A walk through a nanobody's interface with a DUF4304 domain protein

The target is a DUF4304 domain-containing protein from Bacillus badius, and the binder is a nanobody, a single antibody domain that makes most of its contacts through three loops, CDR1, CDR2 and CDR3. Every structure and every outcome described here was computed by a structure prediction model; none was measured, so whether any of these designs really binds is unknown. Residues are numbered sequentially along each chain as shown, not by an antibody scheme.

Target sequence: MDKKNFKESIHQSLLMQGFKKQRKFFIKEGVDTLVVIDLQKSNFSNSYYINYGFIIMQLHDNNKNVNLGNTDIKLRMRAFIEDKSMPEFDLDNDKLTEEILKFSLEKEYKENIEPSLDTKGLRNLFIKYSGLENSVSPEVRGILNIG

Starting binder sequence: DVQLVESGGGLVQAGGSLRLSCAASGFTISTSNMYWGRQAPGKGREWVSGIYGESGRTAYASSVKGRFTISRDNAKNTLYLQMNNLKPEDTALYYCVKREIIAIDGGGTLKIKNYWGQGTQVTVSS

The two are predicted to dock like this:
Amino acid sequence: MDKKNFKESIHQSLLMQGFKKQRKFFIKEGVDTLVVIDLQKSNFSNSYYINYGFIIMQLHDNNKNVNLGNTDIKLRMRAFIEDKSMPEFDLDNDKLTEEILKFSLEKEYKENIEPSLDTKGLRNLFIKYSGLENSVSPEVRGILNIG
Amino acid sequence: DVQLVESGGGLVQAGGSLRLSCAASGFTISTSNMYWGRQAPGKGREWVSGIYGESGRTAYASSVKGRFTISRDNAKNTLYLQMNNLKPEDTALYYCVKREIIAIDGGGTLKIKNYWGQGTQVTVSS
């Protein structure tokens, strides 16, 4: 897939999902969360990671600045190609089409982002993805009531 | 200027009900993120319930879910919290909050800015 078309397809899909662009980040407000998406170029191949993260807004209620590159909870989107999920988007894979990219973005949004726009949904991510609790701060575990 | 004025607090027996109001001015609540918070004596601030932007999607702290209902009247620019089956642990100063997310130029940094009302006291006797 061409790099320009890849980035344009992501931009259009995220705008349709209600994200707005802030520098290299795509940002969407939930009720008590903020969703942040960015693209990360692989150092080893013609591939991208699509990173997404959540900021739990009540942990930041003291008017402190929040670095968009350092969200409270971090995950990566998967590319869904031929009944497999891949942790990166390989532009040299002929099976990564615009349609597959759009499908993958929509699937990740519906399964992991849209339900997680509040803290109840965020708790469910930790049930779904074993070990995710080890990647978050004690404050995050406390506010979400997870171990 | 953003102003938030809470009302409807008072003394109530356990099991009772109260309805809190927050009159907003200087902005439109129908497109804003609005929240009720509370602070009990000797404790930190607790997020209670929020209502999201134009969609009006709502969320609740687990301690109040099923007992409290957040709502808004966009024509009156007023936020409400209906509190039912009140418990002594619900005793607190209740305040409404407008949350704003501000992009800081030149960086990947946000400022989460809160505008606070002065609060209304709710006291639940056993």
């Amino acid at each position: 897939m061409d790099k320009k078309n890849f980035k344009e397809s992501i931009h259009q899909s995220l705008l349709m999902q209600g994200f707005k662009k802030q520098r290299k980040f795509f940002i969407k407000e939930g009720v008590d969360t903020l969703v942040v998406i960015d693209l990360q170029k692989s150092n080893f191949s013609n591939s991208y990671y699509i990173n997404y993260g959540f900021i739990i807004m009540q942990l930041h209620d003291n008017n402190k600045n929040v670095n968009l590159g350092n969200t409270d909870i971090k995950l990566r989107m998967r590319a869904f190609i031929e009944d497999k999920s891949m942790p990166e988007f390989d532009l040299d894979n002929d099976k990564l089409t615009e349609e597959i990219l759009k499908f993958s973005l929509e699937k990740e949004y519906k399964e992991n982002i849209e339900p997680s726009l509040d803290t109840k949904g965020l708790r469910n991510l930790f049930i779904k993805y074993s070990g995710l609790e080890n990647s978050v701060s004690p404050e995050v575990r406390g506010i979400l009531n997870i171990g | 200027d953003v102003q938030l004025v809470e009302s409807g607090g008072g003394l109530v027996q356990a099991g009772g009900s109260l309805r809190l109001s927050c009159a907003a001015s200087g902005f439109t609540i129908s497109t804003s993120n609005m929240y009720w918070g509370r602070q009990a004596p000797g404790k930190g601030r607790e997020w209670v319930s929020g209502i999201y932007g134009e969609s009006g999607r709502t969320a609740y702290a687990s301690s109040v879910k099923g007992r409290f209902t957040i709502s808004r009247d966009n024509a009156k620019n007023t936020l409400y919290l209906q509190m039912n089956n009140l418990k002594p642990e619900d005793t607190a100063l209740y305040y409404c909050v407008k949350r704003e997310i501000i992009a800081i130029d030149g960086g990947g940094t946000l400022k989460i800015k809160n505008y606070w009302g002065q609060g209304t006291q709710v006291t639940v006797s056993s």

In the starting design, the binder's CDR3 does most of the work. Its I101 rests on the target's E29, L34 and M57, while L110 touches L68 and I112 touches M57, H60 and V66. The backbones of G108 and L110 hydrogen-bond with those of L68 and V66, and R99 forms a salt bridge with D61. From CDR1, N33 hydrogen-bonds to E29; from CDR2, Y52 lies over E29, G30 and V31. The target surface is thus mixed: greasy patches, edges of exposed backbone, and charges of both signs. Each step below is compared with the reference, the best design so far.

Step 1 is the mutation G106S, in the binder's CDR3. Predicted affinity is lower, and the reference stays as it was. G106 makes only slight contact with the target's R23, and the model does not place S106 reliably, so there are no new contacts to read. One possible reason is that serine adds a side chain where glycine has none.

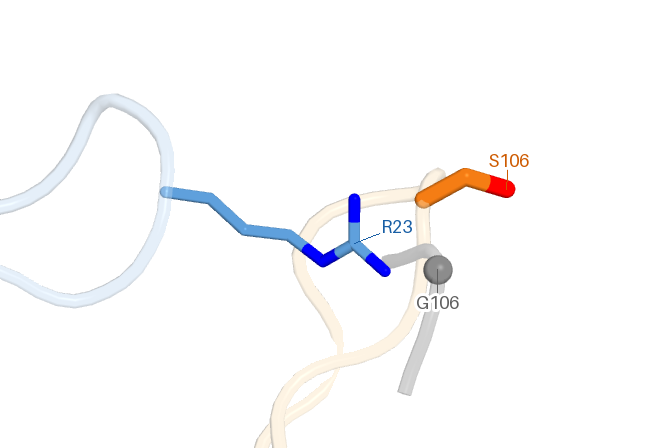
Close-up of G106S near the target's R23, with the old side chain in gray, the new one in orange and the target in blue. Only one of the repeated predictions is pictured each time, with dashes for its possible hydrogen bonds; some don't hold up in repeat predictions, and the text doesn't count them.

Step 2 is I101N/G107D, both in CDR3. The pair is computed to be unfavorable, so the reference is kept. I101 sits against E29, L34 and M57, and G107 lightly touches Q22 and R23; neither replacement is placed with confidence. Polar asparagine is probably a poor substitute for isoleucine beside L34 and M57, but the two mutations came together and the loss cannot be assigned to either.

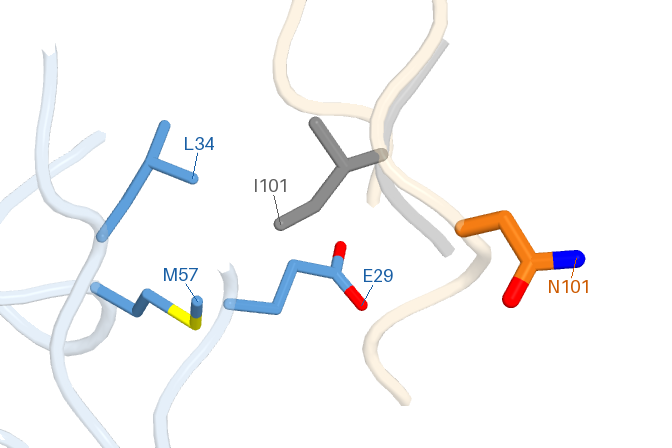
Close-up of I101N with the target's E29, L34 and M57.

Step 3 is N33Y/T109M, one mutation in CDR1 and one in CDR3. Predicted affinity is essentially unchanged, and the reference carries on without them. Y33 loses the hydrogen bond that N33 made to E29 and stays only loosely nearby. M109 reaches further than T109, touching V66 and N67 as well as N65. Elsewhere, I104 gains contact with N65 while Y35 loses V31. Gains and losses may simply offset each other.

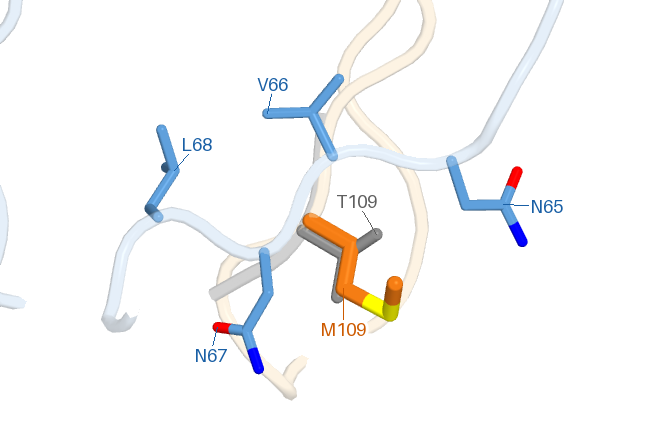
Close-up of T109M with the target's N65, V66, N67 and L68.

Step 4 is Y52F/I102T, in CDR2 and CDR3. It brings a predicted gain, and both mutations are carried into the new reference. Phenylalanine lacks tyrosine's hydroxyl, and the hydrogen bond to the backbone of E29 disappears; F52 still lies on E29 and G30 but leaves V31. Residue 102 has no steady target contact before or after. Meanwhile, R57 now hydrogen-bonds to the backbone of E29, despite sitting near the like-charged K28, and R99 forms a salt bridge with E29. These new arginine contacts may repay the lost one, though which mutation brings them about is not shown.

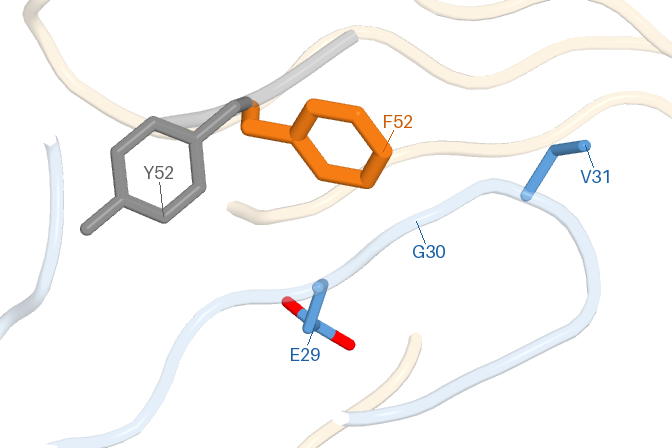
Close-up of Y52F with the target's E29, G30 and V31, the old binder laid onto the new pose.

Step 5 is R57W/I112L, in CDR2 and CDR3. Predicted affinity is lower, and neither mutation is kept. W57 gives up the hydrogen bond to the backbone of E29 and only grazes M16 and K28. L112, by contrast, looks well placed, resting on V66 and pairing backbone to backbone with K64. Losing arginine's hydrogen bond is a plausible cost, but the pair leaves the blame unsettled.

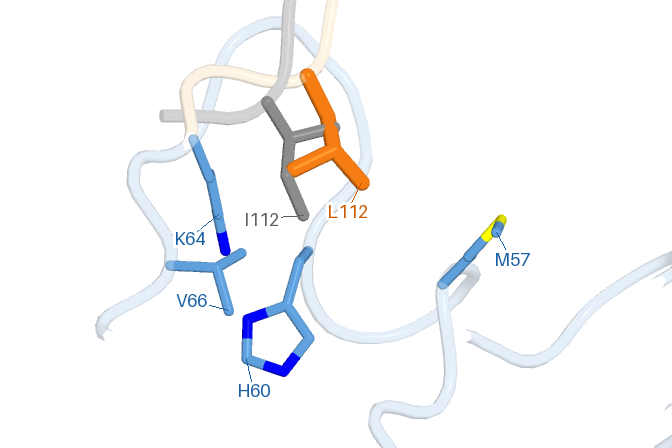
Close-up of I112L with the target's M57, H60, K64 and V66.

Step 6 is G108Y/T109G, two neighbors in CDR3. The pair is computed to be favorable, and both mutations join the reference. Y108 keeps the backbone hydrogen bond with L68 and adds a side chain that lies on R23 and F25. G109 gives up the threonine's contact with N65, keeping only light touches on Q22, V66 and L68, while I104 moves onto N65. The added aromatic surface probably helps, but this step alone cannot separate it from the change to glycine.

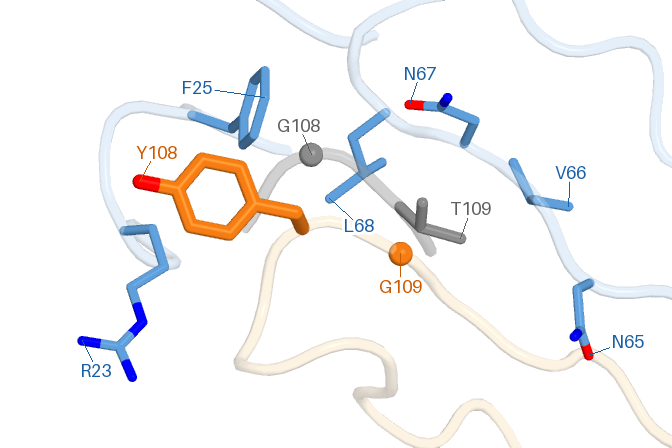
Close-up of G108Y/T109G with the target's R23, F25, N65, V66, N67 and L68.

Step 7 is R99M, in CDR3. Predicted affinity is much lower, and the reference stands. M99 still rests on M57, as R99 did, but the salt bridge with E29 is gone, and N114 loses its hydrogen bond to D61. Methionine is uncharged, so the likely cost is the loss of a positive charge near acidic residues.

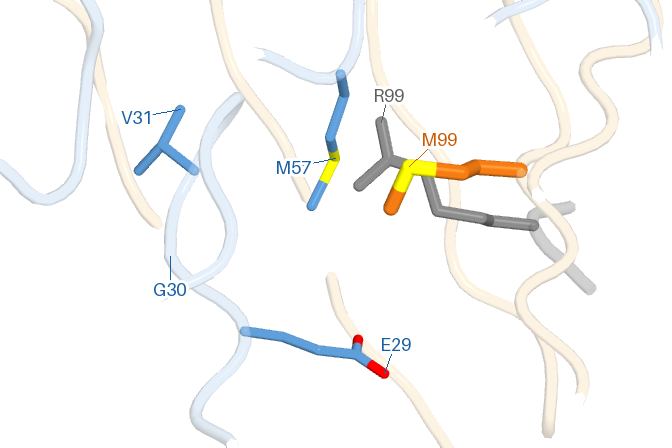
Close-up of R99M with the target's E29, G30, V31 and M57.

Step 8 is F52I/I112V, in CDR2 and CDR3. This is a large predicted loss, and the reference is unchanged. I52 shifts from E29 to G30 and V31. V112 touches M57 but loses V66 and the backbone hydrogen bond with N63. Other contacts rearrange too: W47 trades V31 for Q58, R57 turns to L117 and the backbone of E114, and R99 loses its salt bridge with E29. So many changes suggest that the binder settles differently, and neither mutation can be singled out.

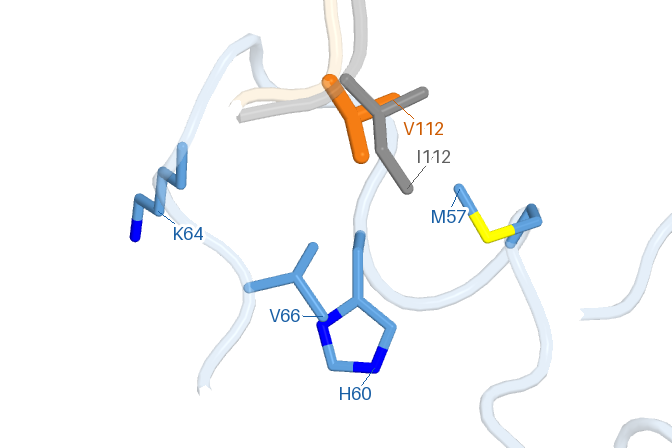
Close-up of I112V with the target's M57, H60, K64 and V66.

Step 9 is A59I/Y108L, in CDR2 and CDR3. Predicted affinity hardly moves, and the reference is retained. I59 gains firm contact with G30 and V31, where A59 made only a light touch. L108 keeps the backbone hydrogen bond with L68 but loses R23 and F25. The larger side chain at 59 may be compensating for the smaller one at 108; the pair does not prove it.

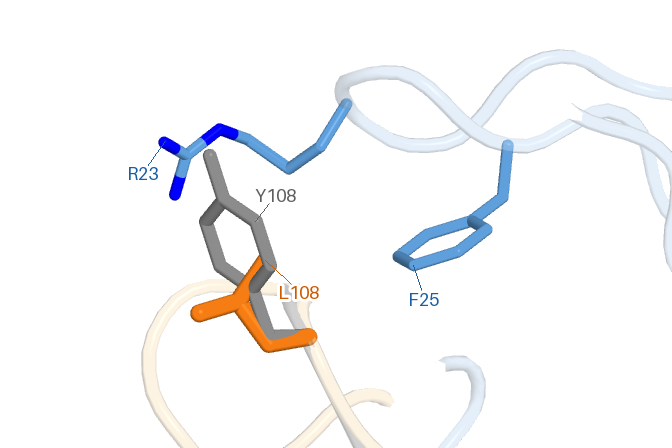
Close-up of Y108L with the target's R23 and F25.

Step 10 is G107Y, in CDR3. It is computed to be favorable and becomes part of the reference. Y107 lies against N67, giving up G107's backbone hydrogen bond to Q22, but the backbones of I101 and A103 now make hydrogen bonds to Q22 instead, and A59 meets V31. There are losses as well: R99's salt bridge with E29, G106's backbone hydrogen bond to R23, and Y108's contact with R23. The extra contact surface of tyrosine probably outweighs them.

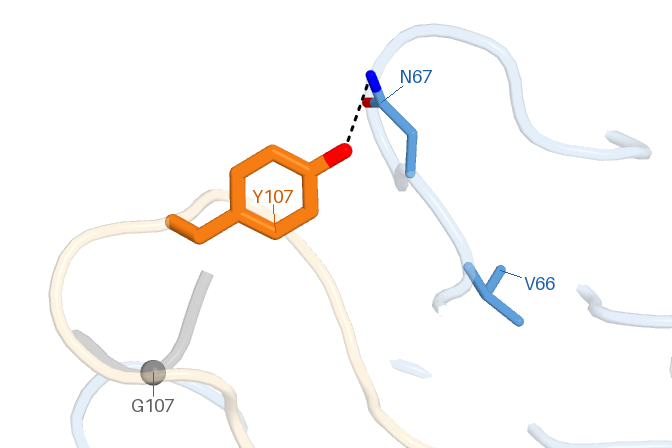
Close-up of G107Y with the target's V66 and N67, the old binder laid onto the new pose.

Step 11 is G53D/I101L, in CDR2 and CDR3. Predicted affinity is lower, and the reference remains in place. D53 forms a salt bridge with K20, and S62 gains hydrogen bonds to D118. Yet L101 keeps only E29, losing L34 and the backbone hydrogen bond to Q22, while A103 loses Q22 altogether and A59 loses V31. Y108 picks up K24. The new salt bridge apparently does not make up for the contacts lost elsewhere.

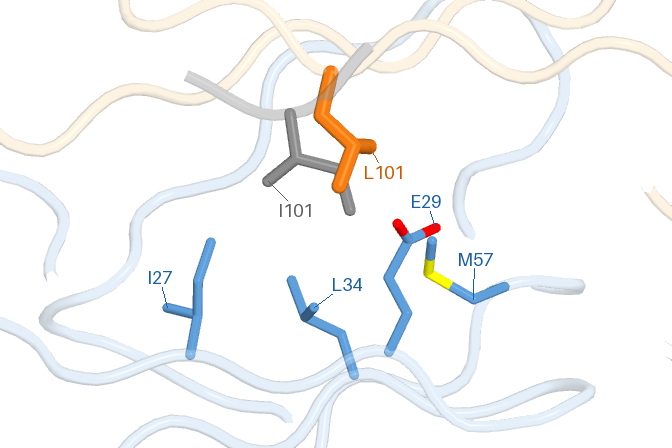
Close-up of I101L with the target's I27, E29, L34 and M57.

Step 12 is G109T, in CDR3. Predicted affinity drops sharply, and the reference is kept. T109 rests on N65, but I104 loses that same residue, and A103 loses F25 and its backbone hydrogen bond to Q22; Y108 gains K24. Threonine is bulkier than glycine and may be crowding its neighbors out. The starting design carried T109 too, but with glycines at 107 and 108, so the cost may depend on the tyrosines now beside it.

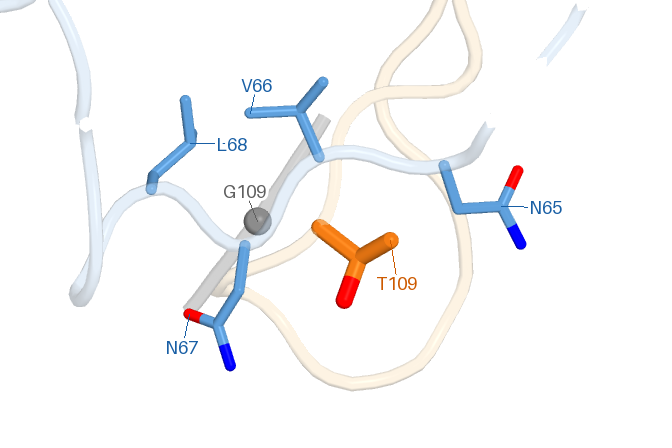
Close-up of G109T with the target's N65, V66, N67 and L68.

Step 13 is R99M, tried again on the changed reference. The result is a large predicted loss, and R99 stays. In this reference R99 touches M57 and has no salt bridge, so the loss of a salt bridge cannot be the whole story. M99 is not placed reliably. Loss of positive charge near the acidic E29 and D61 remains a possible reason.

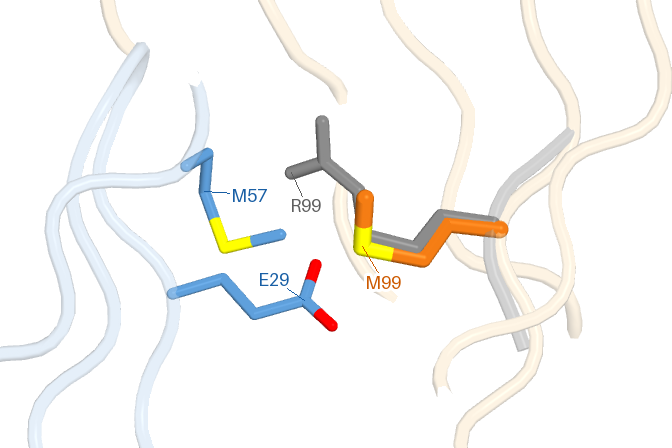
Close-up of R99M with the target's E29 and M57, the variant laid onto the earlier design's pose.

Step 14 is R99M/G109T, both in CDR3. Predicted affinity is again far lower, and the reference does not change. The model trusts neither new side chain's position, so the contacts explain nothing further. The result agrees with the two single mutations, each of which is strongly unfavorable by itself in this reference.

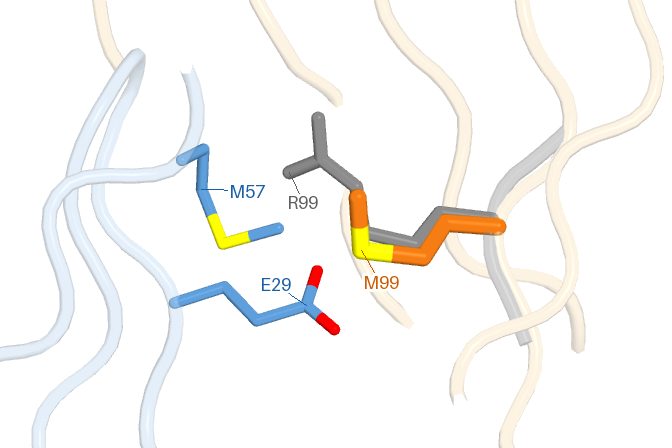
Close-up of R99M from the pair R99M/G109T, with the target's E29 and M57, the variant laid onto the earlier design's pose.

Step 15 is I104A, in CDR3. It is computed to be strongly unfavorable, and the reference keeps its isoleucine. A104 only skims N65, where I104 had rested firmly. Nearby, A103 loses F25, D105 loses its contact with R23, and A59 loses V31, while Y108 gains K24. Alanine is much smaller, and probably leaves too little side chain to hold this part of the loop in place.

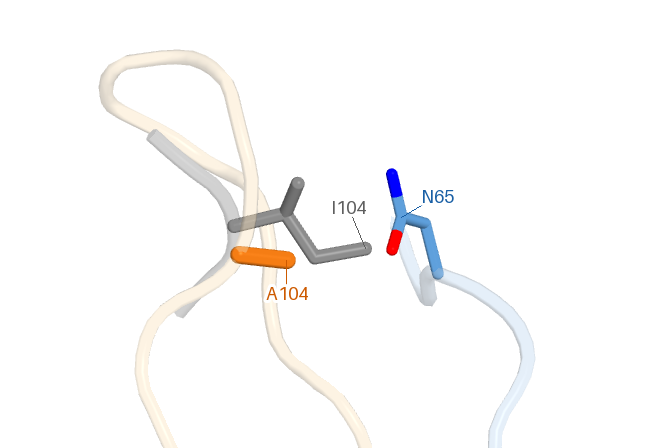
Close-up of I104A with the target's N65, the old binder laid onto the new pose.

Step 16 is L110W, in CDR3. The predicted loss is large, and the reference is untouched. L110 lies among F25, I27 and L68, and its backbone pairs with that of V66. W110 has no dependable position. Tryptophan is also greasy, so size is the likelier problem: the space that holds leucine may not admit it.

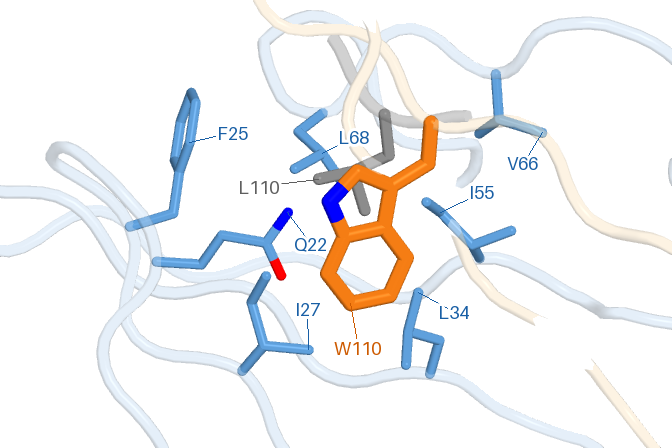
Close-up of L110W with the target's Q22, F25, I27, L34, I55, V66 and L68.

Step 17 is D105T/G109S, both in CDR3. Predicted affinity falls a long way, and neither mutation is adopted. D105 has a salt bridge with R23, whereas uncharged T105 makes no steady contact. S109 only brushes V66 and N67. R99 regains its salt bridge with E29, S62 gains a backbone hydrogen bond to D118 and Y108 gains K24, but I101 loses L34 and its backbone hydrogen bond to Q22, and A59 loses V31. Losing the aspartate's charge opposite R23 is a likely cost, though its share is not isolated.

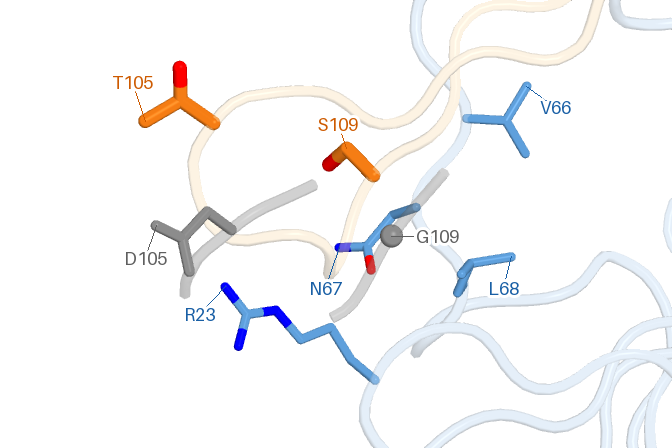
Close-up of D105T/G109S with the target's R23, V66, N67 and L68.

Step 18 is R99K/I112R, both in CDR3. This too is a large predicted loss, and the reference holds. Neither new side chain is placed with confidence. Lysine keeps the positive charge of R99, while I112R puts a charge where isoleucine had rested on M57 and V66, a probable mismatch. Still, the pair cannot show which mutation does the damage.

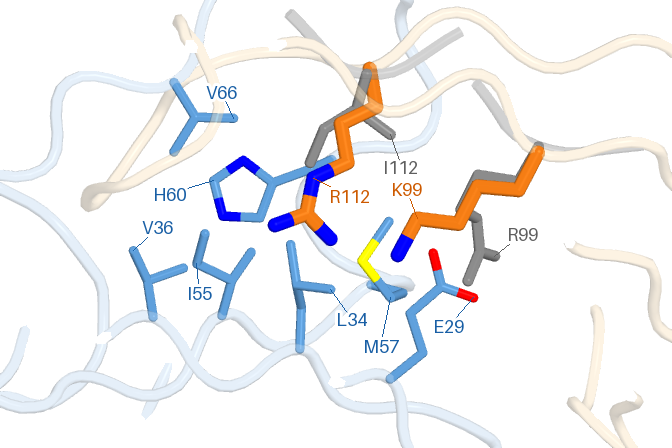
Close-up of R99K/I112R with the target's E29, L34, V36, I55, M57, H60 and V66, the variant laid onto the earlier design's pose.

The best design is therefore the reference set at step 10, which carries Y52F, I102T, G107Y, G108Y and T109G. Its predicted affinity is far higher than that of the starting design, and its modelled interface is confident.

Final binder sequence: DVQLVESGGGLVQAGGSLRLSCAASGFTISTSNMYWGRQAPGKGREWVSGIFGESGRTAYASSVKGRFTISRDNAKNTLYLQMNNLKPEDTALYYCVKREITAIDGYYGLKIKNYWGQGTQVTVSS

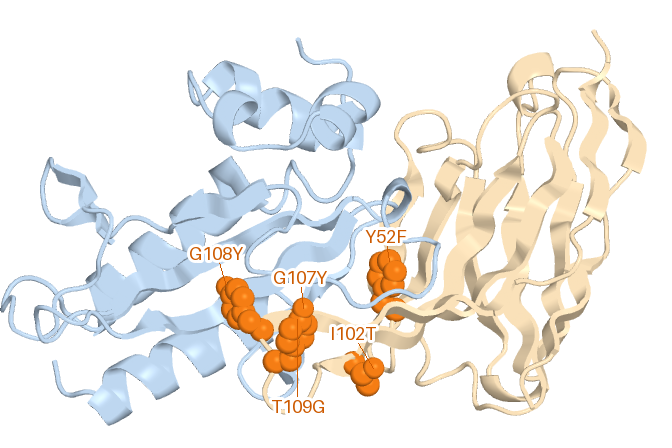
The whole final complex, with the target in pale blue, the binder in pale orange and the side chains that differ from the start as orange spheres.

What this target wants from a binder, as far as the predictions favor anything, is a closely fitted CDR3. Greasy side chains of the right size carry its core: L110 among F25, I27 and L68, and I104 on N65, where tryptophan and alanine respectively are strongly disfavored. I101, beside E29 and L34, and I112, on M57 and V66, appear to belong to the same core, but their replacements were always tested alongside other mutations.

Position 99 favors arginine over methionine in two different references; lysine was tried only together with I112R, so it remains an open question. D105 suits the positive R23, again with evidence only from a pair. At 107, tyrosine against N67 is favored on its own evidence. Y108 arrived with a favorable pair and in the final model also hydrogen-bonds to D38 and K74, yet leucine there, paired with A59I, came out about even. Next to these tyrosines, position 109 should stay glycine, since threonine alone is strongly disfavored. Serine at 106 was also unfavorable in the starting design.

In CDR2, F52 on E29 and R57 at the backbone of E29 look useful, though neither was tested alone. The things to avoid are bulk at 109, a shortened side chain at 104, an oversized one at 110, and loss of the arginine at 99. A new salt bridge is no guarantee either: D53 reached K20 in a design that was still predicted to be worse overall.